# Nanobody design against a MazG catalytic core

The nanobody covers a largely helical, highly charged surface on a Patescibacteria protein containing the putative catalytic core of the NTP pyrophosphohydrolase MazG. This surface includes an acidic helix face, a lysine-bearing stretch and a loop with histidines.

Target sequence: MKTIQEWQKIISEATNRKFPNNVNKSQMDRVKSIKEQLEDVENSLKVEQGLLKNDDHAHQDPDHRIAALIANIFILAEMRGSKIEKELEKVLSWFQQTKV

Starting nanobody: QVQLVESGGGLVQAGGSLRLSCAASGRTSSIRATGWFRQAPGKEREIVGAIKRSTGRTYYADSVRGRVTISRDYAQNTVYLQMNSLKPEDTAVYYCAAMLPGAGGISDDQDYYEYWGQGTQVTVSS

Modelled complex:
């Protein structure tokens, strides 16, 4: 089983191997890509819910679209050297706080 | 595999109109976006515009905005580029290209287009 940090590195390396010019793209270029992937998630769910017609043969599984979005987020995190597992623990701790 | 074939190029007088077609075959269901690009002699290839398969959202380069329209047919196997008010500087070889899922790029970036047609010549005379 791969850790989040292992996935972050492996996805980024594979993507850069396929698209070598990625090394020249900015973090803001990756943010634009993330926005496009999120739109794909939204539209796949709208089709599933009957809010958009599925008028092509290429409709993608929403779970596959979610995975593609996560992969793009991992690429941005790797560009930043982020420790996402550590940051997720902080987020979890915040949600679990019980204060009066 | 995806194969793309452009058609509809030719000679046209300035101010005229032309409609290019991009016919896709093979695993066309895997296309995320279709882009139109052009290359004039001695110049780098540049985007004209693109259409996202899932939404029909379009992008147009500033140099052609207001003069071109990208559309697709019901079957999603053909994408069109309608060009109006043509100018001599629009003279170029026009290519269509396909971006597949998982590329992680934006639709106006030619680096993420994996499949390319062989091109169709458009010549605009003054």
């Amino acid at each position: 089983m791969k850790t989040i940090q292992e996935w972050q590195k492996i996805i980024s390396e594979a993507t850069n191997r396929k698209f070598p010019n990625n090394v020249n793209k900015s973090q803001m270029d990756r943010v634009k890509s993330i926005k496009e992937q999120l739109e794909d998630v939204e539209n796949s769910l709208k089709v599933e819910q009957g809010l958009l017609k599925n008028d092509d043969h290429a409709h993608q599984d929403p779970d596959h679209r979610i995975a593609a979005l996560i992969a793009n987020i991992f690429i941005l995190a790797e560009m930043r050297g982020s420790k996402i597992e550590k940051e997720l623990e902080k987020v979890l701790s915040w949600f679990q706080q019980t204060k009066v | 595999q995806v194969q793309l074939v452009e058609s509809g190029g030719g000679l046209v007088q300035a101010g005229g109109s032309l409609r290019l077609s991009c016919a896709a075959s093979g695993r066309t269901s895997s296309i995320r976006a279709t882009g139109w690009f052009r290359q004039a002699p001695g110049k780098e290839r540049e985007i004209v515009g693109a259409i996202k398969r899932s939404t029909g959202r379009t992008y147009y380069a500033d140099s052609v905005r207001g003069r071109v329209t990208i559309s697709r047919d019901y079957a999603q196997n053909t994408v069109y580029l309608q060009m109006n008010s043509l100018k001599p500087e629009d003279t170029a070889v026009y290519y269509c290209a396909a971006m597949l899922p998982g590329a992680g790029g934006i639709s106006d970036d030619q680096d993420y287009y994996e499949y390319w047609g062989q091109g169709t010549q458009v010549t605009v005379s003054s």

All structures and outcomes described here are computed, and none has been measured. Numbering runs sequentially along each chain, without an antibody scheme. Target residues are marked as such, and all others belong to the binder. Each step mutates the parent sequence, meaning the best design so far.

## 1. S29Q/E114D

S29 in CDR1 rests against target H57, and E114 in CDR3 forms a salt bridge with target K18. The variant is predicted to bind more tightly and becomes the parent sequence.

Q29 only grazes target D56 and H57, and D114 loses the bridge. The benefit may be indirect: the G102 backbone now hydrogen-bonds to target R65, A103 meets target A68, and R32 no longer sits near the like-charged target R65.

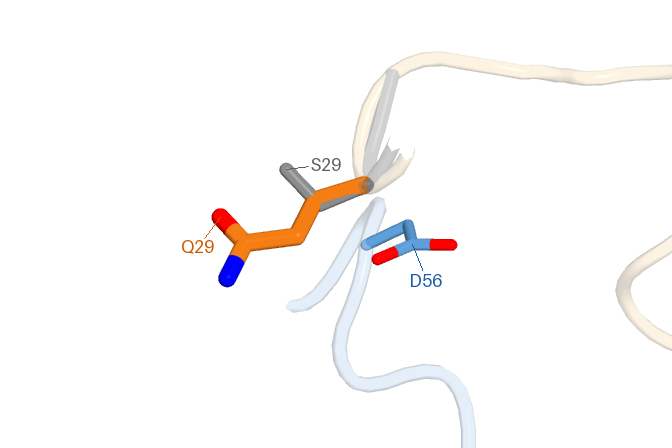
S29Q near target D56, with the old binder laid onto the new pose, the old side chain gray, the new one orange and the target blue. Only one of the repeated predictions is pictured each time, with dashes for its possible hydrogen bonds; the description keeps to bonds found in a majority of the models.

## 2. T28I/G105R

T28 in CDR1 has no steady contact, while G105 in CDR3 skims target S33, E36 and Q37. Predicted affinity decreases sharply, and the pair is dropped. No reliable pose emerges, but arginine may be too bulky so near the helix.

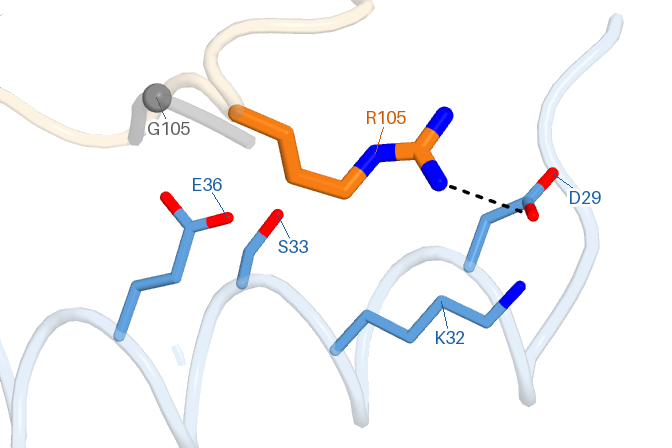
G105R with target D29, K32, S33 and E36.

## 3. Q29H/R53Y

Q29 brushes target D56 and H57, and R53 in CDR2 brushes target D55 and D56. Predicted affinity is about unchanged, so the parent sequence stays. Both new rings remain peripheral, and a salt bridge from R72 to target D56 brings no evident benefit.

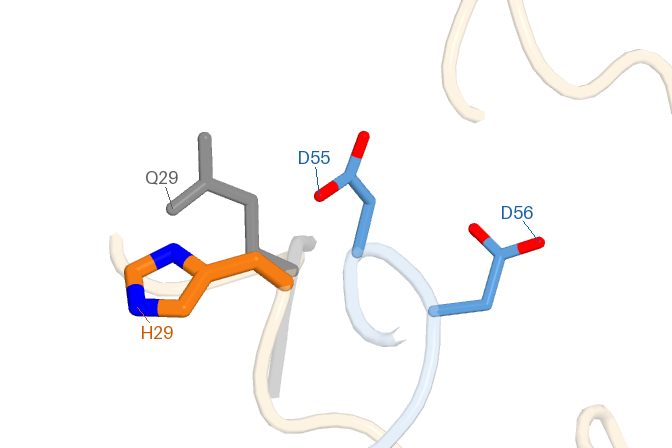
Q29H with target D55 and D56.

## 4. R57S/D109S

R57 in CDR2 pairs with target E39, and D109 in CDR3 with target K25. The mutations are expected to reduce affinity and are not kept. The pose is uncertain, plausibly because neutral serines cannot replace these salt bridges.

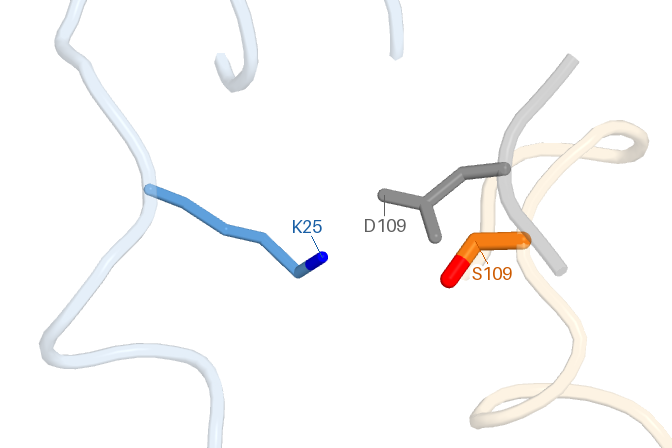
D109S beside target K25.

## 5. I31Y/A103L

I31 in CDR1 lightly contacts target D56. A103 in CDR3 sits against target A68, with its backbone hydrogen-bonded to target N72. This variant is predicted to bind more weakly and is set aside. It cannot be placed with confidence; leucine may overfill the space around A103, though the tyrosine could also be responsible.

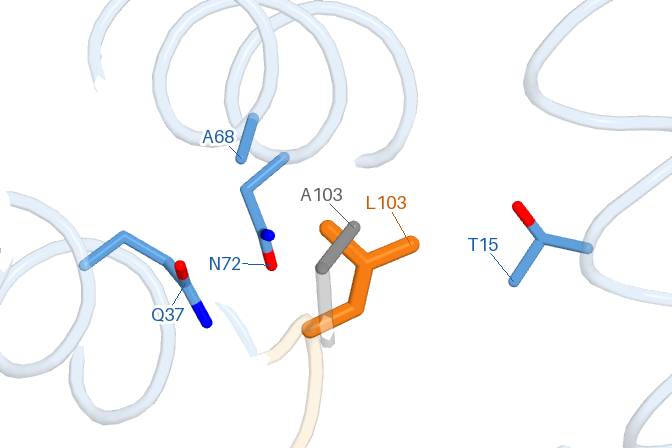
A103L with target T15, Q37, A68 and N72.

## 6. R32L/P101A

R32 in CDR1 forms salt bridges with target E36 and D40, and P101 in CDR3 leans on target H57. Predicted affinity decreases, leaving the parent sequence in place.

L32 scarcely reaches target D40 and R65, and A101 only skims target R65. K52 also loses its bridge to target E39. Gains elsewhere, including a bridge from D114 to target K18, apparently cannot offset leaving the acidic face short of polar partners.

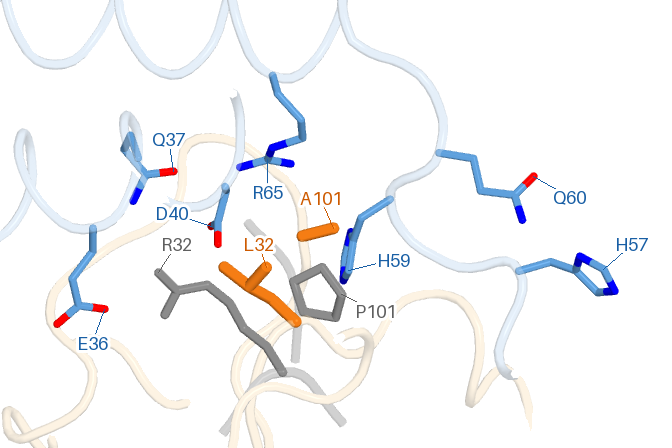
R32L/P101A with target E36, D40, H57, R65 and neighbours.

## 7. T28L/S107R

T28 makes no lasting contact, whereas S107 in CDR3 hydrogen-bonds to target E36 through both backbone and hydroxyl. The pair is expected to reduce affinity and is discarded. Without a dependable pose, loss of the hydroxyl is only a possible cause.

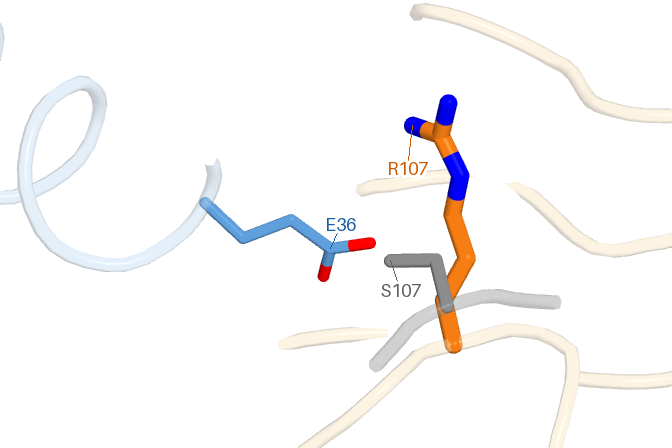
S107R beside target E36.

## 8. S54T/T55V

In CDR2, S54 lies loosely by target N43, L52 and N54, and T55 by target E39, N43 and L52. The variant is predicted to bind about as tightly and is not adopted. T54 now packs against target L52 and V55 against target N43, perhaps offset by the lost backbone hydrogen bond from G104 to target S33.

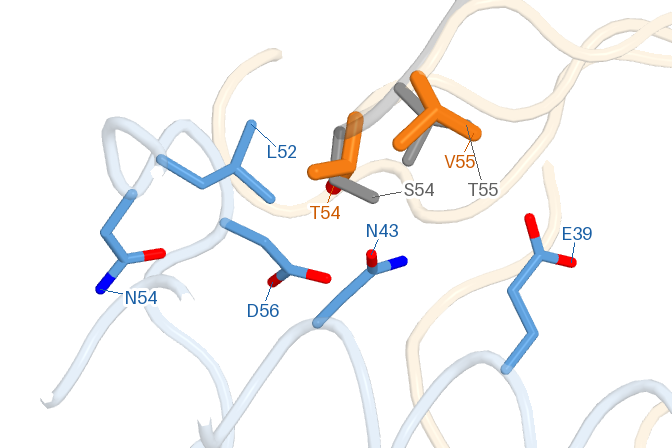
S54T/T55V with target E39, N43, L52, N54 and D56.

## 9. K52H/G102P

K52 in CDR2 bridges to target E39 and D40, while the G102 backbone in CDR3 bonds to target R65. The result is predicted to bind far more weakly and is rejected. No trustworthy pose is available. Histidine probably gives up the positive charge, and proline may distort the loop.

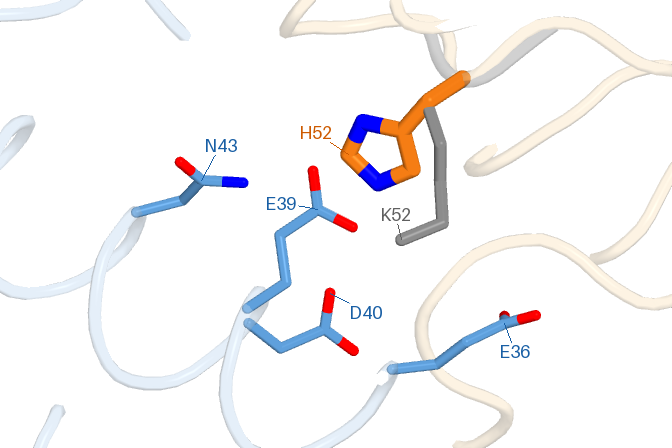
K52H with target E36, E39, D40 and N43, the variant laid onto the earlier pose.

## 10. G102L/D109Y

G102 supplies the backbone bond to target R65, and D109 the salt bridge to target K25. Predicted affinity decreases steeply, so neither mutation is retained. The binding mode is unresolved. Crowding at 102 would fit step 9 and lost charge at 109 would fit step 4, but neither effect is isolated.

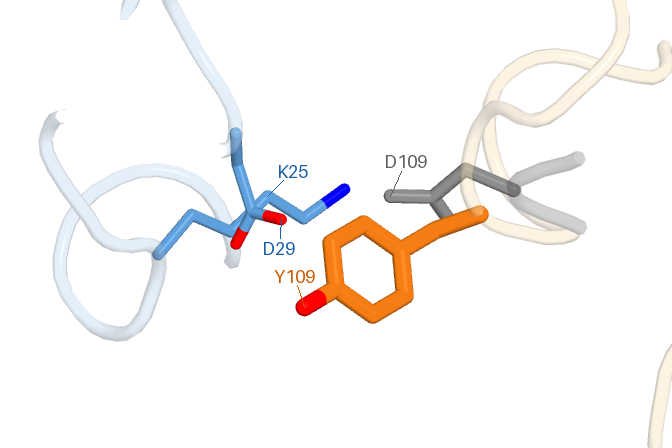
D109Y with target K25 and D29, the variant laid onto the earlier pose.

## 11. P101L

P101 contacts target H57. With leucine, predicted affinity stays roughly level, and the parent sequence stands. L101 lies against target A58, Q60 and R65, and the backbone bond to target S33 passes from G104 to G105. Neither proline's rigidity nor broader packing seems decisive here.

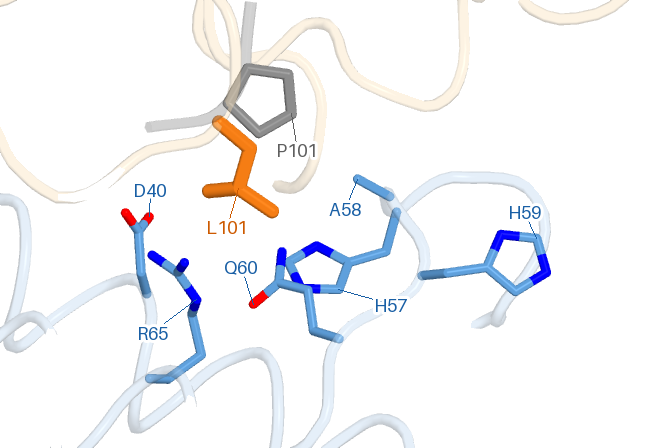
P101L with target H57, A58, Q60, R65 and neighbours.

## 12. I106S

I106 in CDR3 presses against target K32 and S33. The mutant is predicted to bind far more tightly and becomes the parent sequence.

S106 keeps contact with target K32 and hydrogen-bonds to the backbone of target S33. The pose shifts: the G104 backbone trades target S33 for target R30, T55 meets target N43, and G102 releases target R65, which again lies near R32. A small hydroxyl side chain probably suits this polar helix better than a branched hydrocarbon and lets the loop reseat.

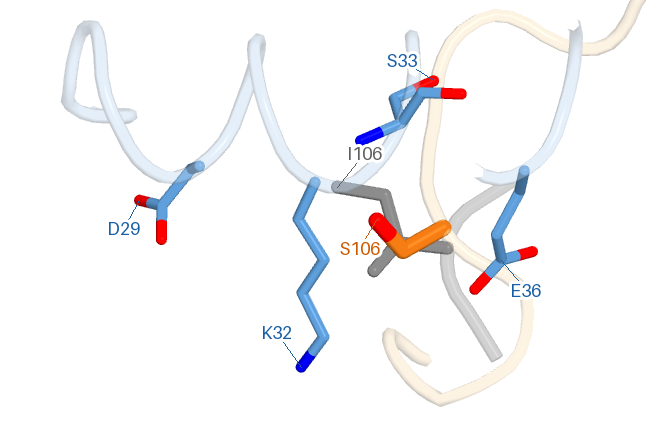
I106S with target D29, K32, S33 and E36.

## 13. S107R

S107 still holds target E36 by backbone and side chain. On its own, this mutation is expected to reduce affinity, so serine stays. R107 retains only the backbone bond and forms no salt bridge. As step 7 hints, a well-placed hydroxyl seems worth more here than an opposite charge.

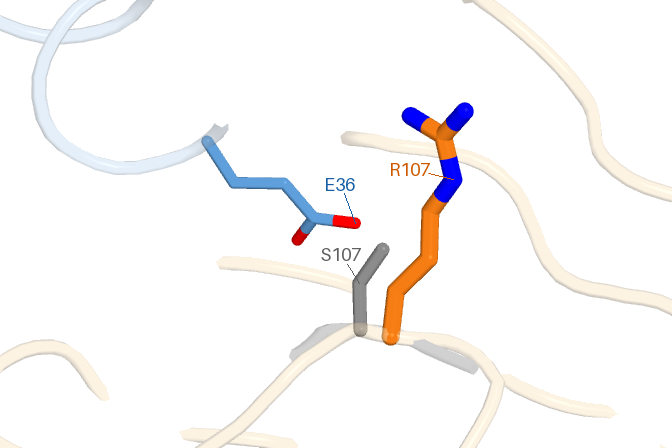
S107R and target E36.

## 14. R53N/Y112H

R53 now bridges to target D56 and rests on target H57. Y112 in CDR3 packs against target F19, N22 and K25 and hydrogen-bonds to target N22 and R30. Predicted affinity decreases greatly, and the pair is dropped.

N53 only grazes its partners. H112 keeps target F19 and N22 but loses the others, and S106 loses its bond to target S33. Both replacements likely lack reach, though their shares of the loss are unknown.

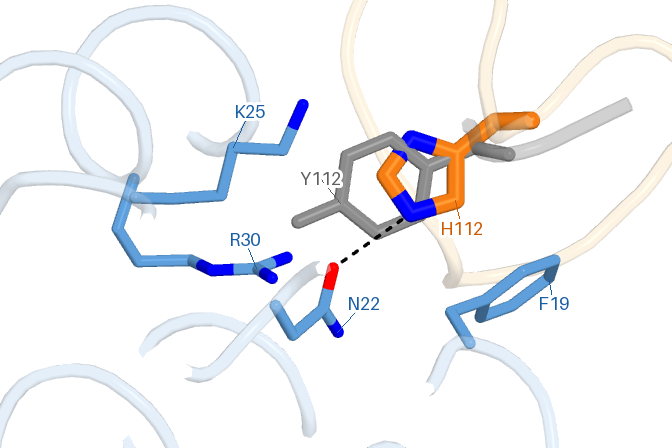
Y112H with target F19, N22, K25 and R30.

## 15. Q29H/G105E

Q29 rests on target D56, and G105 lightly touches target R30 and S33. This combination is predicted to bind much more weakly and goes no further.

H29 hydrogen-bonds to target H57 and E105 meets target F19, but the pose shifts and S106 loses its bond to target S33. Since Q29H is tolerated in step 3 and step 2 also enlarges G105, the glutamate is the likelier cause.

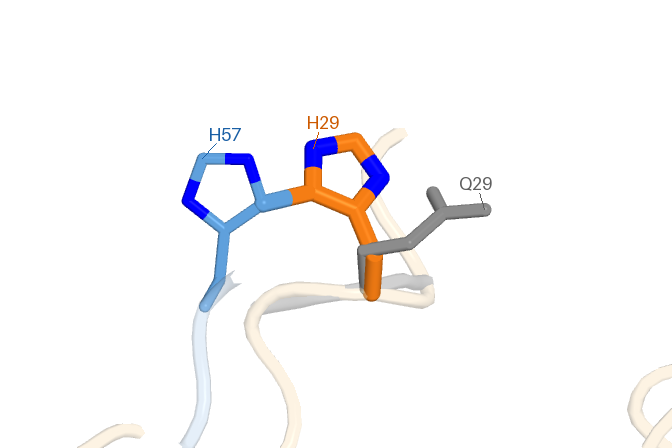
Q29H beside target H57, with the old binder laid onto the new pose.

## 16. R32Y/P101G

R32 bridges to target E36 and D40 but sits near the positive target R65, which P101 just brushes. Together the mutations are expected to enhance affinity, and both enter the parent sequence.

Y32 hydrogen-bonds to target D40 and packs against it and target H59, while G101 has no steady contact. Tyrosine may relieve repulsion while still offering a polar partner, unlike leucine in step 6. Glycine's flexibility could also contribute.

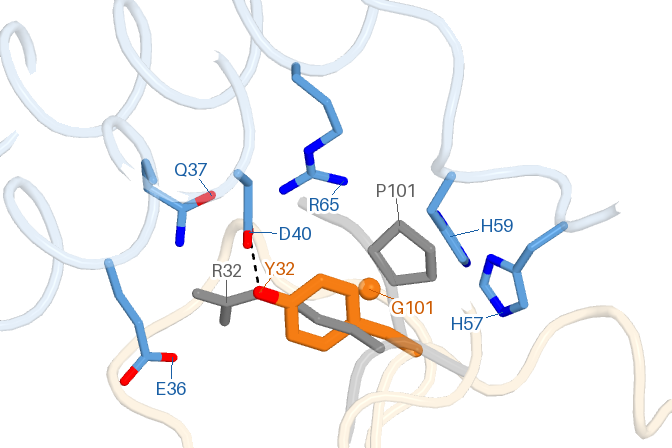
R32Y/P101G with target E36, D40, H59, R65 and neighbours.

## 17. D111E

D111 in CDR3 nestles against target N21 and K25, with a hydrogen bond to the first and a salt bridge to the second. Predicted affinity decreases, so aspartate remains. E111 merely rests on target N21, suggesting that the extra methylene carries the same charge out of position.

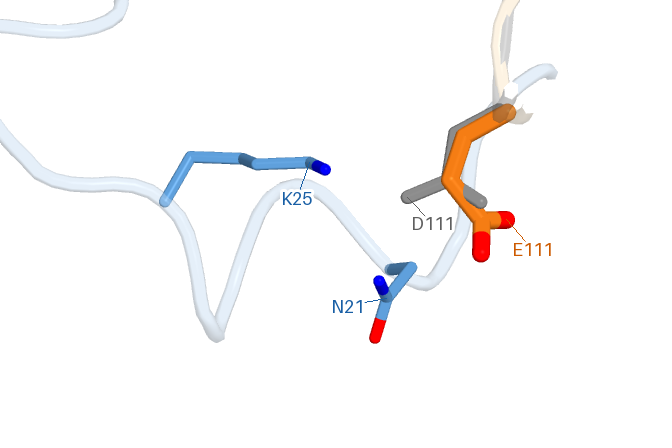
D111E with target N21 and K25.

## The resulting design

The best design carries S29Q/R32Y/P101G/I106S/E114D, from steps 1, 12 and 16. It is predicted to bind far more tightly than the starting nanobody, with moderate confidence in the modelled interface.

Final sequence: QVQLVESGGGLVQAGGSLRLSCAASGRTQSIYATGWFRQAPGKEREIVGAIKRSTGRTYYADSVRGRVTISRDYAQNTVYLQMNSLKPEDTAVYYCAAMLGGAGGSSDDQDYYDYWGQGTQVTVSS

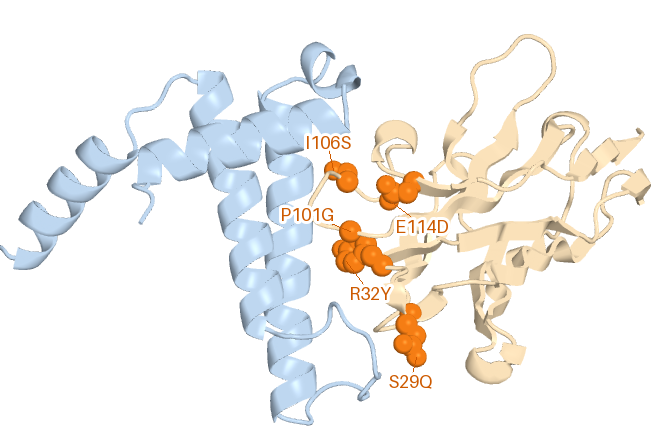
The final complex, with the target pale blue, the binder pale orange and side chains that differ from the start as orange spheres.

## What this target wants

The predictions favor a CDR3 that lays small residues along the target helices: glycine at 102 and 105, alanine at 103, and serines at 106 and 107 to hydrogen-bond with target S33 and E36. Further along, they favor aspartates at 109 and 111 facing target K25, and tyrosine at 112 spanning target F19, N22 and R30. Target E39 and D40 appear best served by positive residues at 52 and 57 and a hydrogen-bonding aromatic at 32. The preferences at 106, 107 and 111 rest on single mutations, while the others are inferred from pairs.

Extra packing at 54, 55 or 101 offers little predicted gain. The models argue against adding bulk at 102, 103 or 105, removing the charges that face target K25 and E39, and lengthening the short polar side chains at 107 and 111.